Client: Which surface does this minibinder cover? The target is a bacterial ArsR/SmtB family transcription factor.

Target sequence: MVEQLNDLDATFGALSDPSRRAMLAELTLGERSVSDLAAPLSMSLAGASKHVQVLERAGLVRRRKHGRQQMIALDAARLKRAHDWLDKYRVFWSSAHYALEQALKEEKSDEHGRSA

Starting binder: SSSERAIIRRELEESSDEISRLFSRLRRLLRSRESSEAAIRRVIDRIFEAIPRFLSLLYIAAVSR

Computed backbone of the complex, before any changes:
Amino acid sequence: MVEQLNDLDATFGALSDPSRRAMLAELTLGERSVSDLAAPLSMSLAGASKHVQVLERAGLVRRRKHGRQQMIALDAARLKRAHDWLDKYRVFWSSAHYALEQALKEEKSDEHGRSA
Amino acid sequence: SSSERAIIRRELEESSDEISRLFSRLRRLLRSRESSEAAIRRVIDRIFEAIPRFLSLLYIAAVSR
Repeated sequence: MVEQLNDLDATFGALSDPSRRAMLAELTLGERSVSDLAAPLSMSLAGASKHVQVLERAGLVRRRKHGRQQMIALDAARLKRAHDWLDKYRVFWSSAHYALEQALKEEKSDEHGRSA
Repeated sequence: SSSERAIIRRELEESSDEISRLFSRLRRLLRSRESSEAAIRRVIDRIFEAIPRFLSLLYIAAVSR
């Protein structure tokens, strides 16, 4: 239960960024290397790599080797699980609403407290 | 079909734009000392509706390739 909420935090965090959402949309057209994802979004390779790591940590993408290249693909099973989990919790939106509010307040506090 | 893919792609873009607007509004509300709890809750409710919809559209697009 707590582990499922942490997975959901990772999913919501990953999806809060428009560049990451654009990367996911690009991946609906097929597998891409990190450089393939960086180019249409006008971002550096390093920036794209960091975003891909966030998506991978959230379980929304997976890596697959193709020769010497690492290809990035959507994780359809994880997408389905995340959707099904959220649909099941629709009845309990007030609880999920509270959890998200607390997570965002912690993120804001953490940014101010730690960066100093 | 190509028609269905074009519709799904449009909906992905619209959903992504909506999510961006909602998070921007939420960030502004959280920075302001005068924001009401009710206003923050309403935006969070909309995010909780928008995120699963975006995931659903991604899944549909991924399996429709």

Consultant: Its two helices cover a largely helical, greasy face, running from target Phe12 and Leu15 past Arg21 to Leu29, and along Leu79 to Leu104. All structures and binding effects here come from computation, not measurement. Edits are always in the binder, and each step is compared with the working design, the best so far.

Client: What happens to binding with Ile19Tyr and Leu55Tyr? Ile19 rests on target Arg21, and Leu55 on Leu15 and Ala82.

Consultant: It probably deteriorates sharply. Tyr19 still meets Arg21, while Tyr55 hydrogen-bonds to target Thr11 and reaches Leu60, Leu79, His83 and Leu86 as well. The ring may crowd a site suited to leucine, though either edit could be responsible.

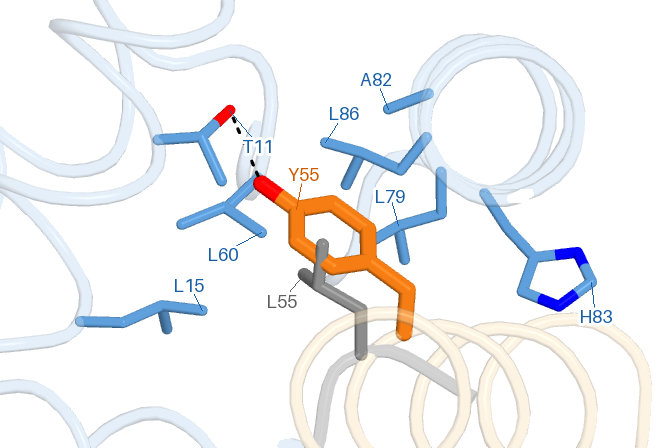
Leu55Tyr among target Thr11, Leu15, Ala82 and Leu86, with the old side chain gray, the new one orange and target residues blue. Only one of the repeated predictions is pictured each time, with dashes for its possible hydrogen bonds; the description keeps to bonds found in a majority of the models.

Client: Do Phe23Leu and Ile44Pro weaken or strengthen binding? Phe23 touches target Ser16, and Ile44 touches His97 and Leu100.

Consultant: They are predicted to weaken it. The binder shifts, Leu23 meets target Phe12, Leu15 and Ser16, and Pro44 holds no steady contact. Proline lacks the backbone hydrogen a helix needs, so it may distort the second helix.

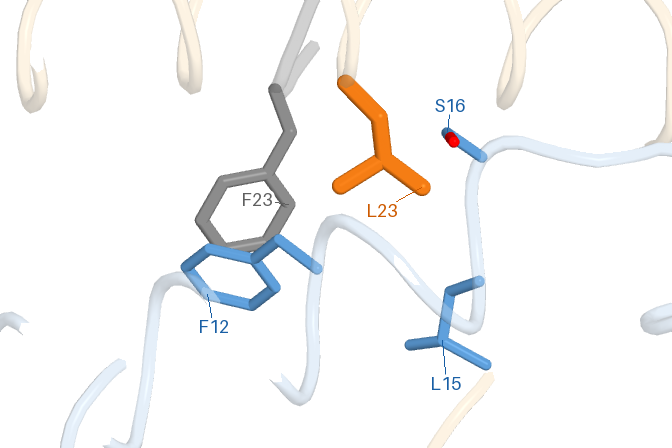
Phe23Leu beside target Phe12, Leu15 and Ser16, with the old binder overlaid on the new pose.

Client: Is a version with Phe54Lys and Arg65Val a better binder? Phe54 lies against target Leu15 and Arg21, and Arg65 against Thr28, Leu29 and Gly30.

Consultant: No, it is predicted to be far poorer, and has no reliable placement from which to read contacts. Putting a positive charge beside Arg21 in place of a greasy ring is a plausible cause.

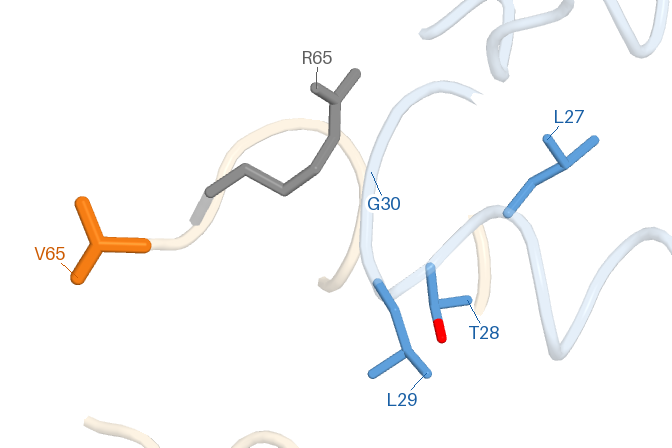
Arg65Val with target Leu27, Thr28, Leu29 and Gly30.

Client: Imagine only Arg27Tyr and Ile51Thr differ. Arg27 grazes target Ser16, and Ile51 sits on Phe12 and Leu15. How does affinity compare?

Consultant: Expect lower affinity. Tyr27 finds no lasting partner. Thr51 keeps both contacts, but its hydroxyl may be poorly suited to such nonpolar neighbours.

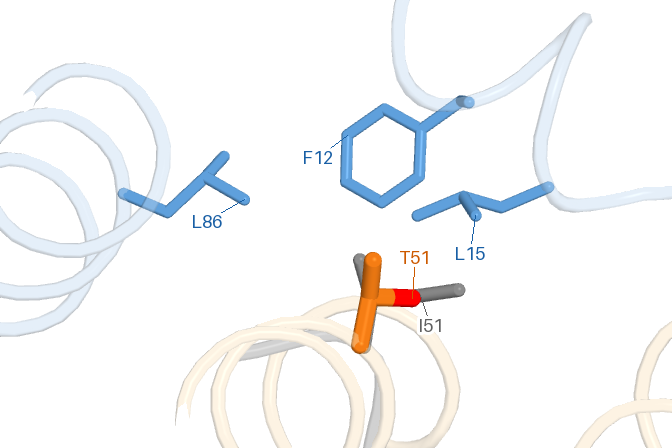
Ile51Thr beside target Phe12, Leu15 and Leu86.

Client: Does a Phe23Tyr and Arg65His variant lose or gain affinity? The old residues touch target Ser16 and the Thr28 to Gly30 stretch, respectively.

Consultant: Neither, by prediction, so the working design stays. The pose shifts, Tyr23 still meets target Ser16, and His65 only brushes that stretch. Keeping a ring at 23 seems acceptable.

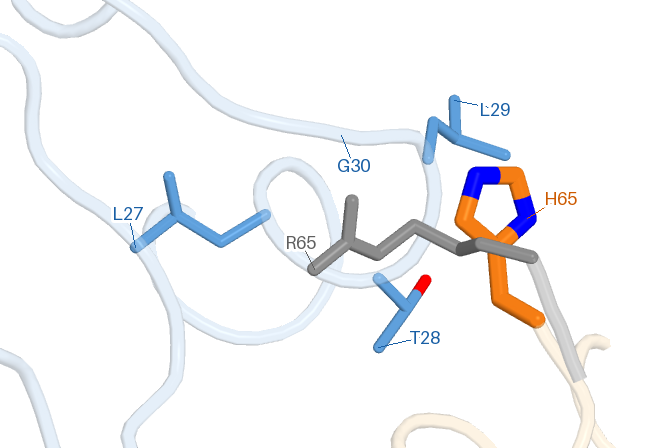
Arg65His near target Leu27, Thr28, Leu29 and Gly30.

Client: Should I prioritize Phe23Glu with Leu55Gln? Phe23 contacts target Ser16, and Leu55 contacts Leu15 and Ala82.

Consultant: No, predicted binding falls steeply. In a shifted pose, Glu23 forms a salt bridge with target Arg21, and Gln55 hydrogen-bonds to the Leu79 backbone. Those bonds probably fail to repay the loss of two hydrophobic side chains and the cost of stripping water from polar ones.

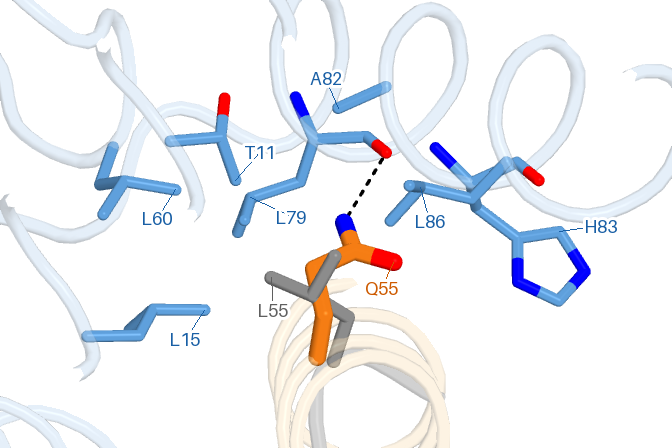
Leu55Gln among target Leu15, Leu79, Ala82, His83 and Leu86.

Client: What happens with Ile40Met and Asp45His? Ile40 only skims target Glu101, and Asp45 skims His97.

Consultant: Binding probably stays level, and neither edit is kept. Met40 has no steady contact and His45 just grazes target Trp93. Both positions seem too peripheral to matter much.

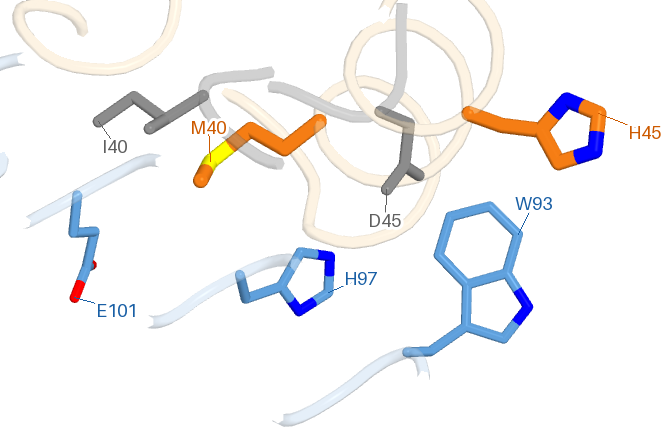
Asp45His and Ile40Met near target Trp93, His97 and Glu101.

Client: Do Ile44Arg and Leu58Glu weaken or strengthen binding? Ile44 meets target His97 and Leu100, while Leu58 nestles against Leu24 and Leu79.

Consultant: Neither; it is steady in the model, and the working design stands. Arg44 loses its hold on the target. Glu58 keeps both leucine contacts and hydrogen-bonds to the target's Ala25 backbone, which may offset the cost of placing a charge there.

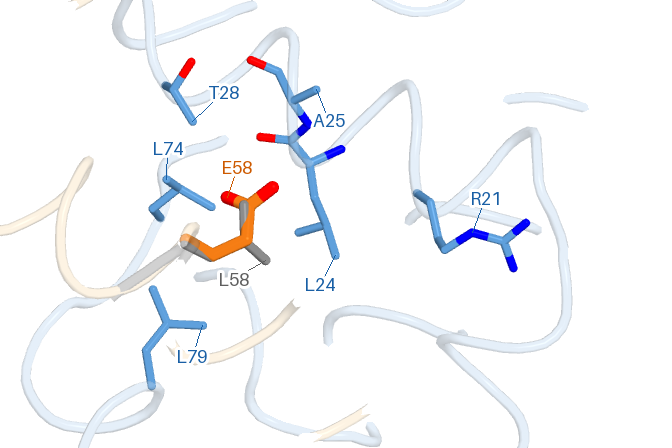
Leu58Glu among target Arg21, Leu24, Ala25 and Leu79.

Client: Is the Arg31Pro and Pro52Lys version a better binder? Arg31, in the loop, has no stable target contact, and Pro52 touches target Leu86.

Consultant: Yes, it is predicted to be better, and both edits enter the working design. Pro31 stays off the target. Lys52 lies along target His83 and Leu86 and forms a salt bridge with Asp87, while binder Glu49 pairs with Arg90. The added charge pairs, a second helix freed of proline, or a stiffer loop could each help.

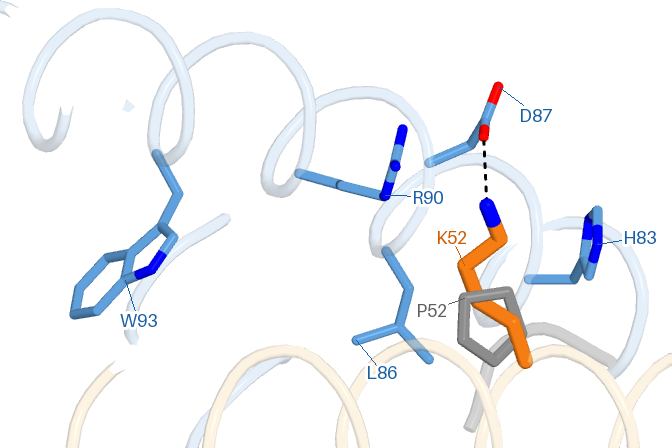
Pro52Lys beside target His83, Leu86, Asp87 and Arg90.

Client: Imagine Ser20Trp and Phe23Asn. Ser20 hydrogen-bonds to target Arg21, and Phe23 rests on target Ser16. How does affinity compare?

Consultant: Predicted affinity is much lower. Trp20 and Asn23 make only glancing contact with those partners. Losing a hydrogen bond and the ring's packing together probably loosens the first helix.

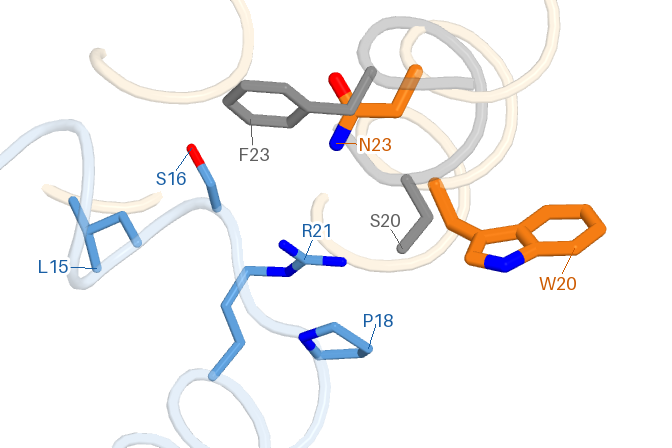
Phe23Asn and Ser20Trp near target Leu15, Ser16, Pro18 and Arg21.

Client: Do Ile19Phe and Ile44Gln lose or gain affinity? Ile19 touches target Arg21, and Ile44 now touches Trp93.

Consultant: Neither gain nor loss is expected, so both are left behind. Phe19 spreads over target Leu15, Ser16 and Arg21, and Gln44 hydrogen-bonds to His97. Binder Phe48 loses touch with Leu86 and Tyr89, however, so the changes may cancel.

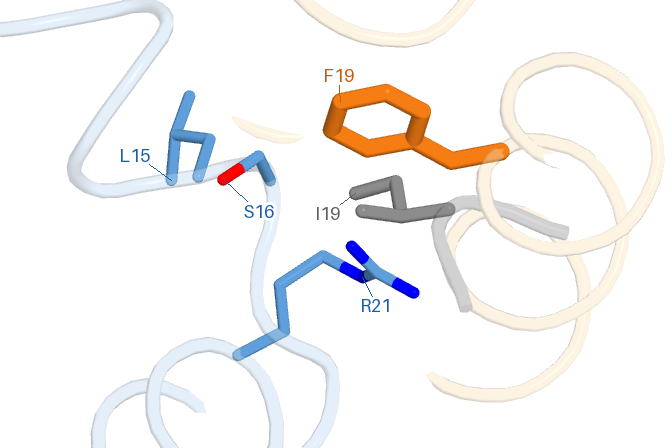
Ile19Phe against target Leu15, Ser16 and Arg21.

Client: Should I prioritize Phe23Tyr with Arg65Gln? Phe23 sits on target Ser16, and Arg65 now only brushes Thr28, Leu29 and Gly30.

Consultant: Yes, predicted binding rises, and both join the working design. Tyr23 keeps its contact and adds a hydrogen bond to the target's Phe12 backbone, while Gln65 lightly touches Leu27 through Gly30. That bond may help, but Tyr23 brought no gain alongside His65 on the earlier design, so it cannot take sole credit.

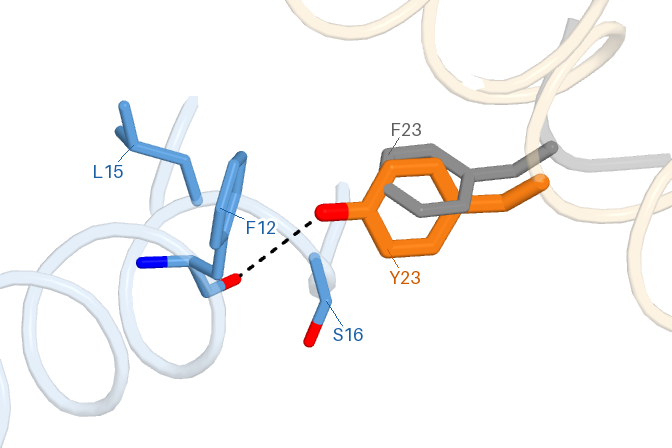
Phe23Tyr beside target Phe12, Leu15 and Ser16.

Client: What happens with Ser16Glu and Glu49Lys? Binder Ser16 hydrogen-bonds to target Arg21, including a backbone bond, and Glu49 now just grazes Arg90.

Consultant: Binding probably deteriorates. Glu16 trades those hydrogen bonds for a salt bridge with Arg21, Lys49 has no steady partner, and binder Arg9 loses its salt bridge to target Glu26. Serine may fit Arg21 more closely, and lysine may be repelled by Arg90.

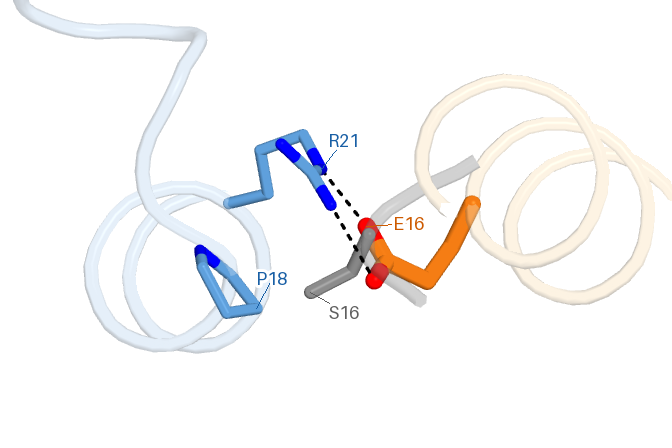
Ser16Glu beside target Pro18 and Arg21.

Client: Do Ser20Asp and Glu49Trp weaken or strengthen binding? Ser20 hydrogen-bonds to target Arg21, and Glu49 is in faint contact with Arg90.

Consultant: They weaken it, according to the prediction. Asp20 forms a salt bridge with Arg21, Trp49 finds nothing to hold, and binder Ile51 loses contact with target Leu86. Again an acid at Arg21 fails to deliver a gain, but both steps also remove Glu49, which could be the real cost.

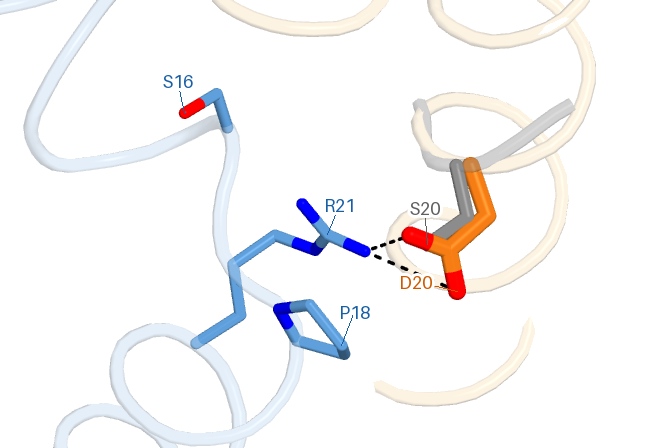
Ser20Asp near target Ser16, Pro18 and Arg21, with the old binder overlaid on the new pose.

Client: Is the Ile51Val and Ala61Gly version a better binder? Ile51 touches target Phe12, Leu15 and Leu86, and Ala61 touches Thr28.

Consultant: Yes, it is modelled as better, and both are carried forward. Val51 keeps Phe12 and Leu86 but gives up Leu15, and Gly61 hardly reaches Thr28. The contacts don't explain the gain. Valine is about threonine's size but wholly nonpolar, which may be why it suits this spot.

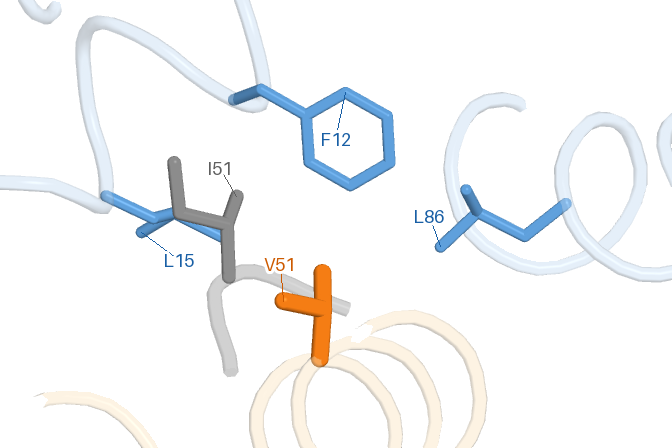
Ile51Val beside target Phe12, Leu15 and Leu86.

Client: Imagine Glu37Ile and Leu58Gln. Glu37 has no regular target contact, and Leu58 lies against target Leu24 and Leu79. How does affinity compare?

Consultant: Expect far lower affinity. Ile37 reaches target Leu104, and Gln58 hydrogen-bonds to Thr28 and the Leu24 backbone. Meanwhile binder Tyr23 loses its bond to Phe12 and its contacts with Leu100 and Leu104. Since glutamate was tolerated at 58, polarity alone is an unconvincing explanation; the disturbance around Tyr23 may matter more.

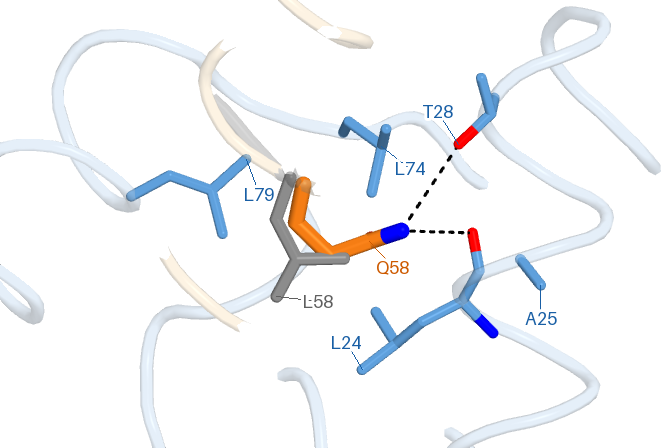
Leu58Gln among target Leu24, Thr28, Leu74 and Leu79.

Client: Do Phe48Met and Ala62Val lose or gain affinity? Phe48 touches target Phe12, Leu86, Tyr89 and Ala96, and Ala62 touches Leu74 and Ala76.

Consultant: Neither, as computed, so they are not adopted. Met48 meets target Phe12, Tyr89 and Arg90, and Val62 keeps alanine's partners. Both remain hydrophobic, which probably preserves enough packing.

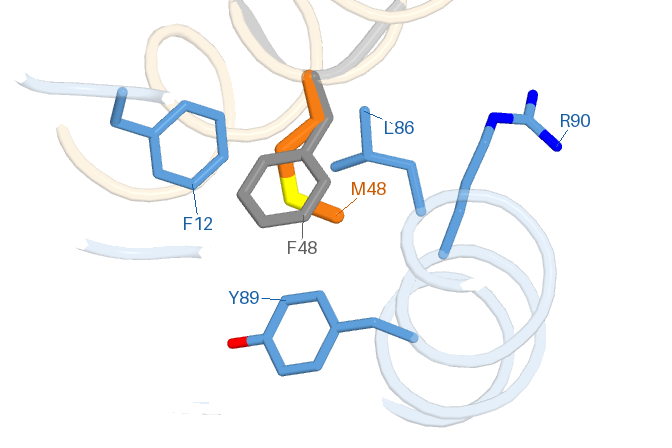
Phe48Met among target Phe12, Leu86, Tyr89 and Arg90, with the old binder overlaid on the new pose.

Client: Which design comes out best overall?

Consultant: The one carrying Phe23Tyr, Arg31Pro, Ile51Val, Pro52Lys, Ala61Gly and Arg65Gln. It is predicted to bind far better than the start, with a confidently modelled interface.

Final binder: SSSERAIIRRELEESSDEISRLYSRLRRLLPSRESSEAAIRRVIDRIFEAVKRFLSLLYIGAVSQ

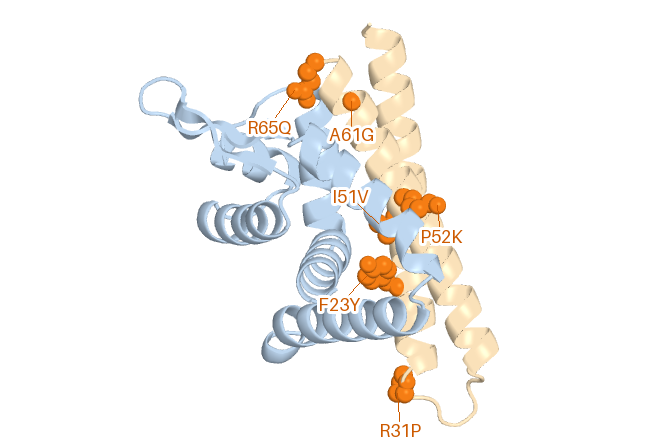
The whole final complex, with the target pale blue, the binder pale orange and side chains that differ from the start as orange spheres.

Client: So what does this target want from a binder?

Consultant: Edits came in pairs, so single preferences are inferences. The predictions favor a hydrophobic second helix: phenylalanine or methionine at 48 and valine at 51 over target Phe12, Phe54 and Leu55 over Leu15, and Leu58 against Leu24 and Leu79. Beside that strip, they favor lysine at 52 for target Asp87, and keeping Glu49 near Arg90.

On the first helix, they favor serines at 16 and 20 to hydrogen-bond with target Arg21, and a ring at 23, where tyrosine can bond to the Phe12 backbone while touching Leu100 and Leu104. Positions 40 and 45 look permissive, and 44 accepts arginine or glutamine.

They argue against proline at 44, nonaromatic residues at 23, threonine at 51, lysine at 54, and tyrosine or glutamine at 55. They also warn against trading an existing fit for an extra polar bond, since several designs gain one and still lose predicted affinity.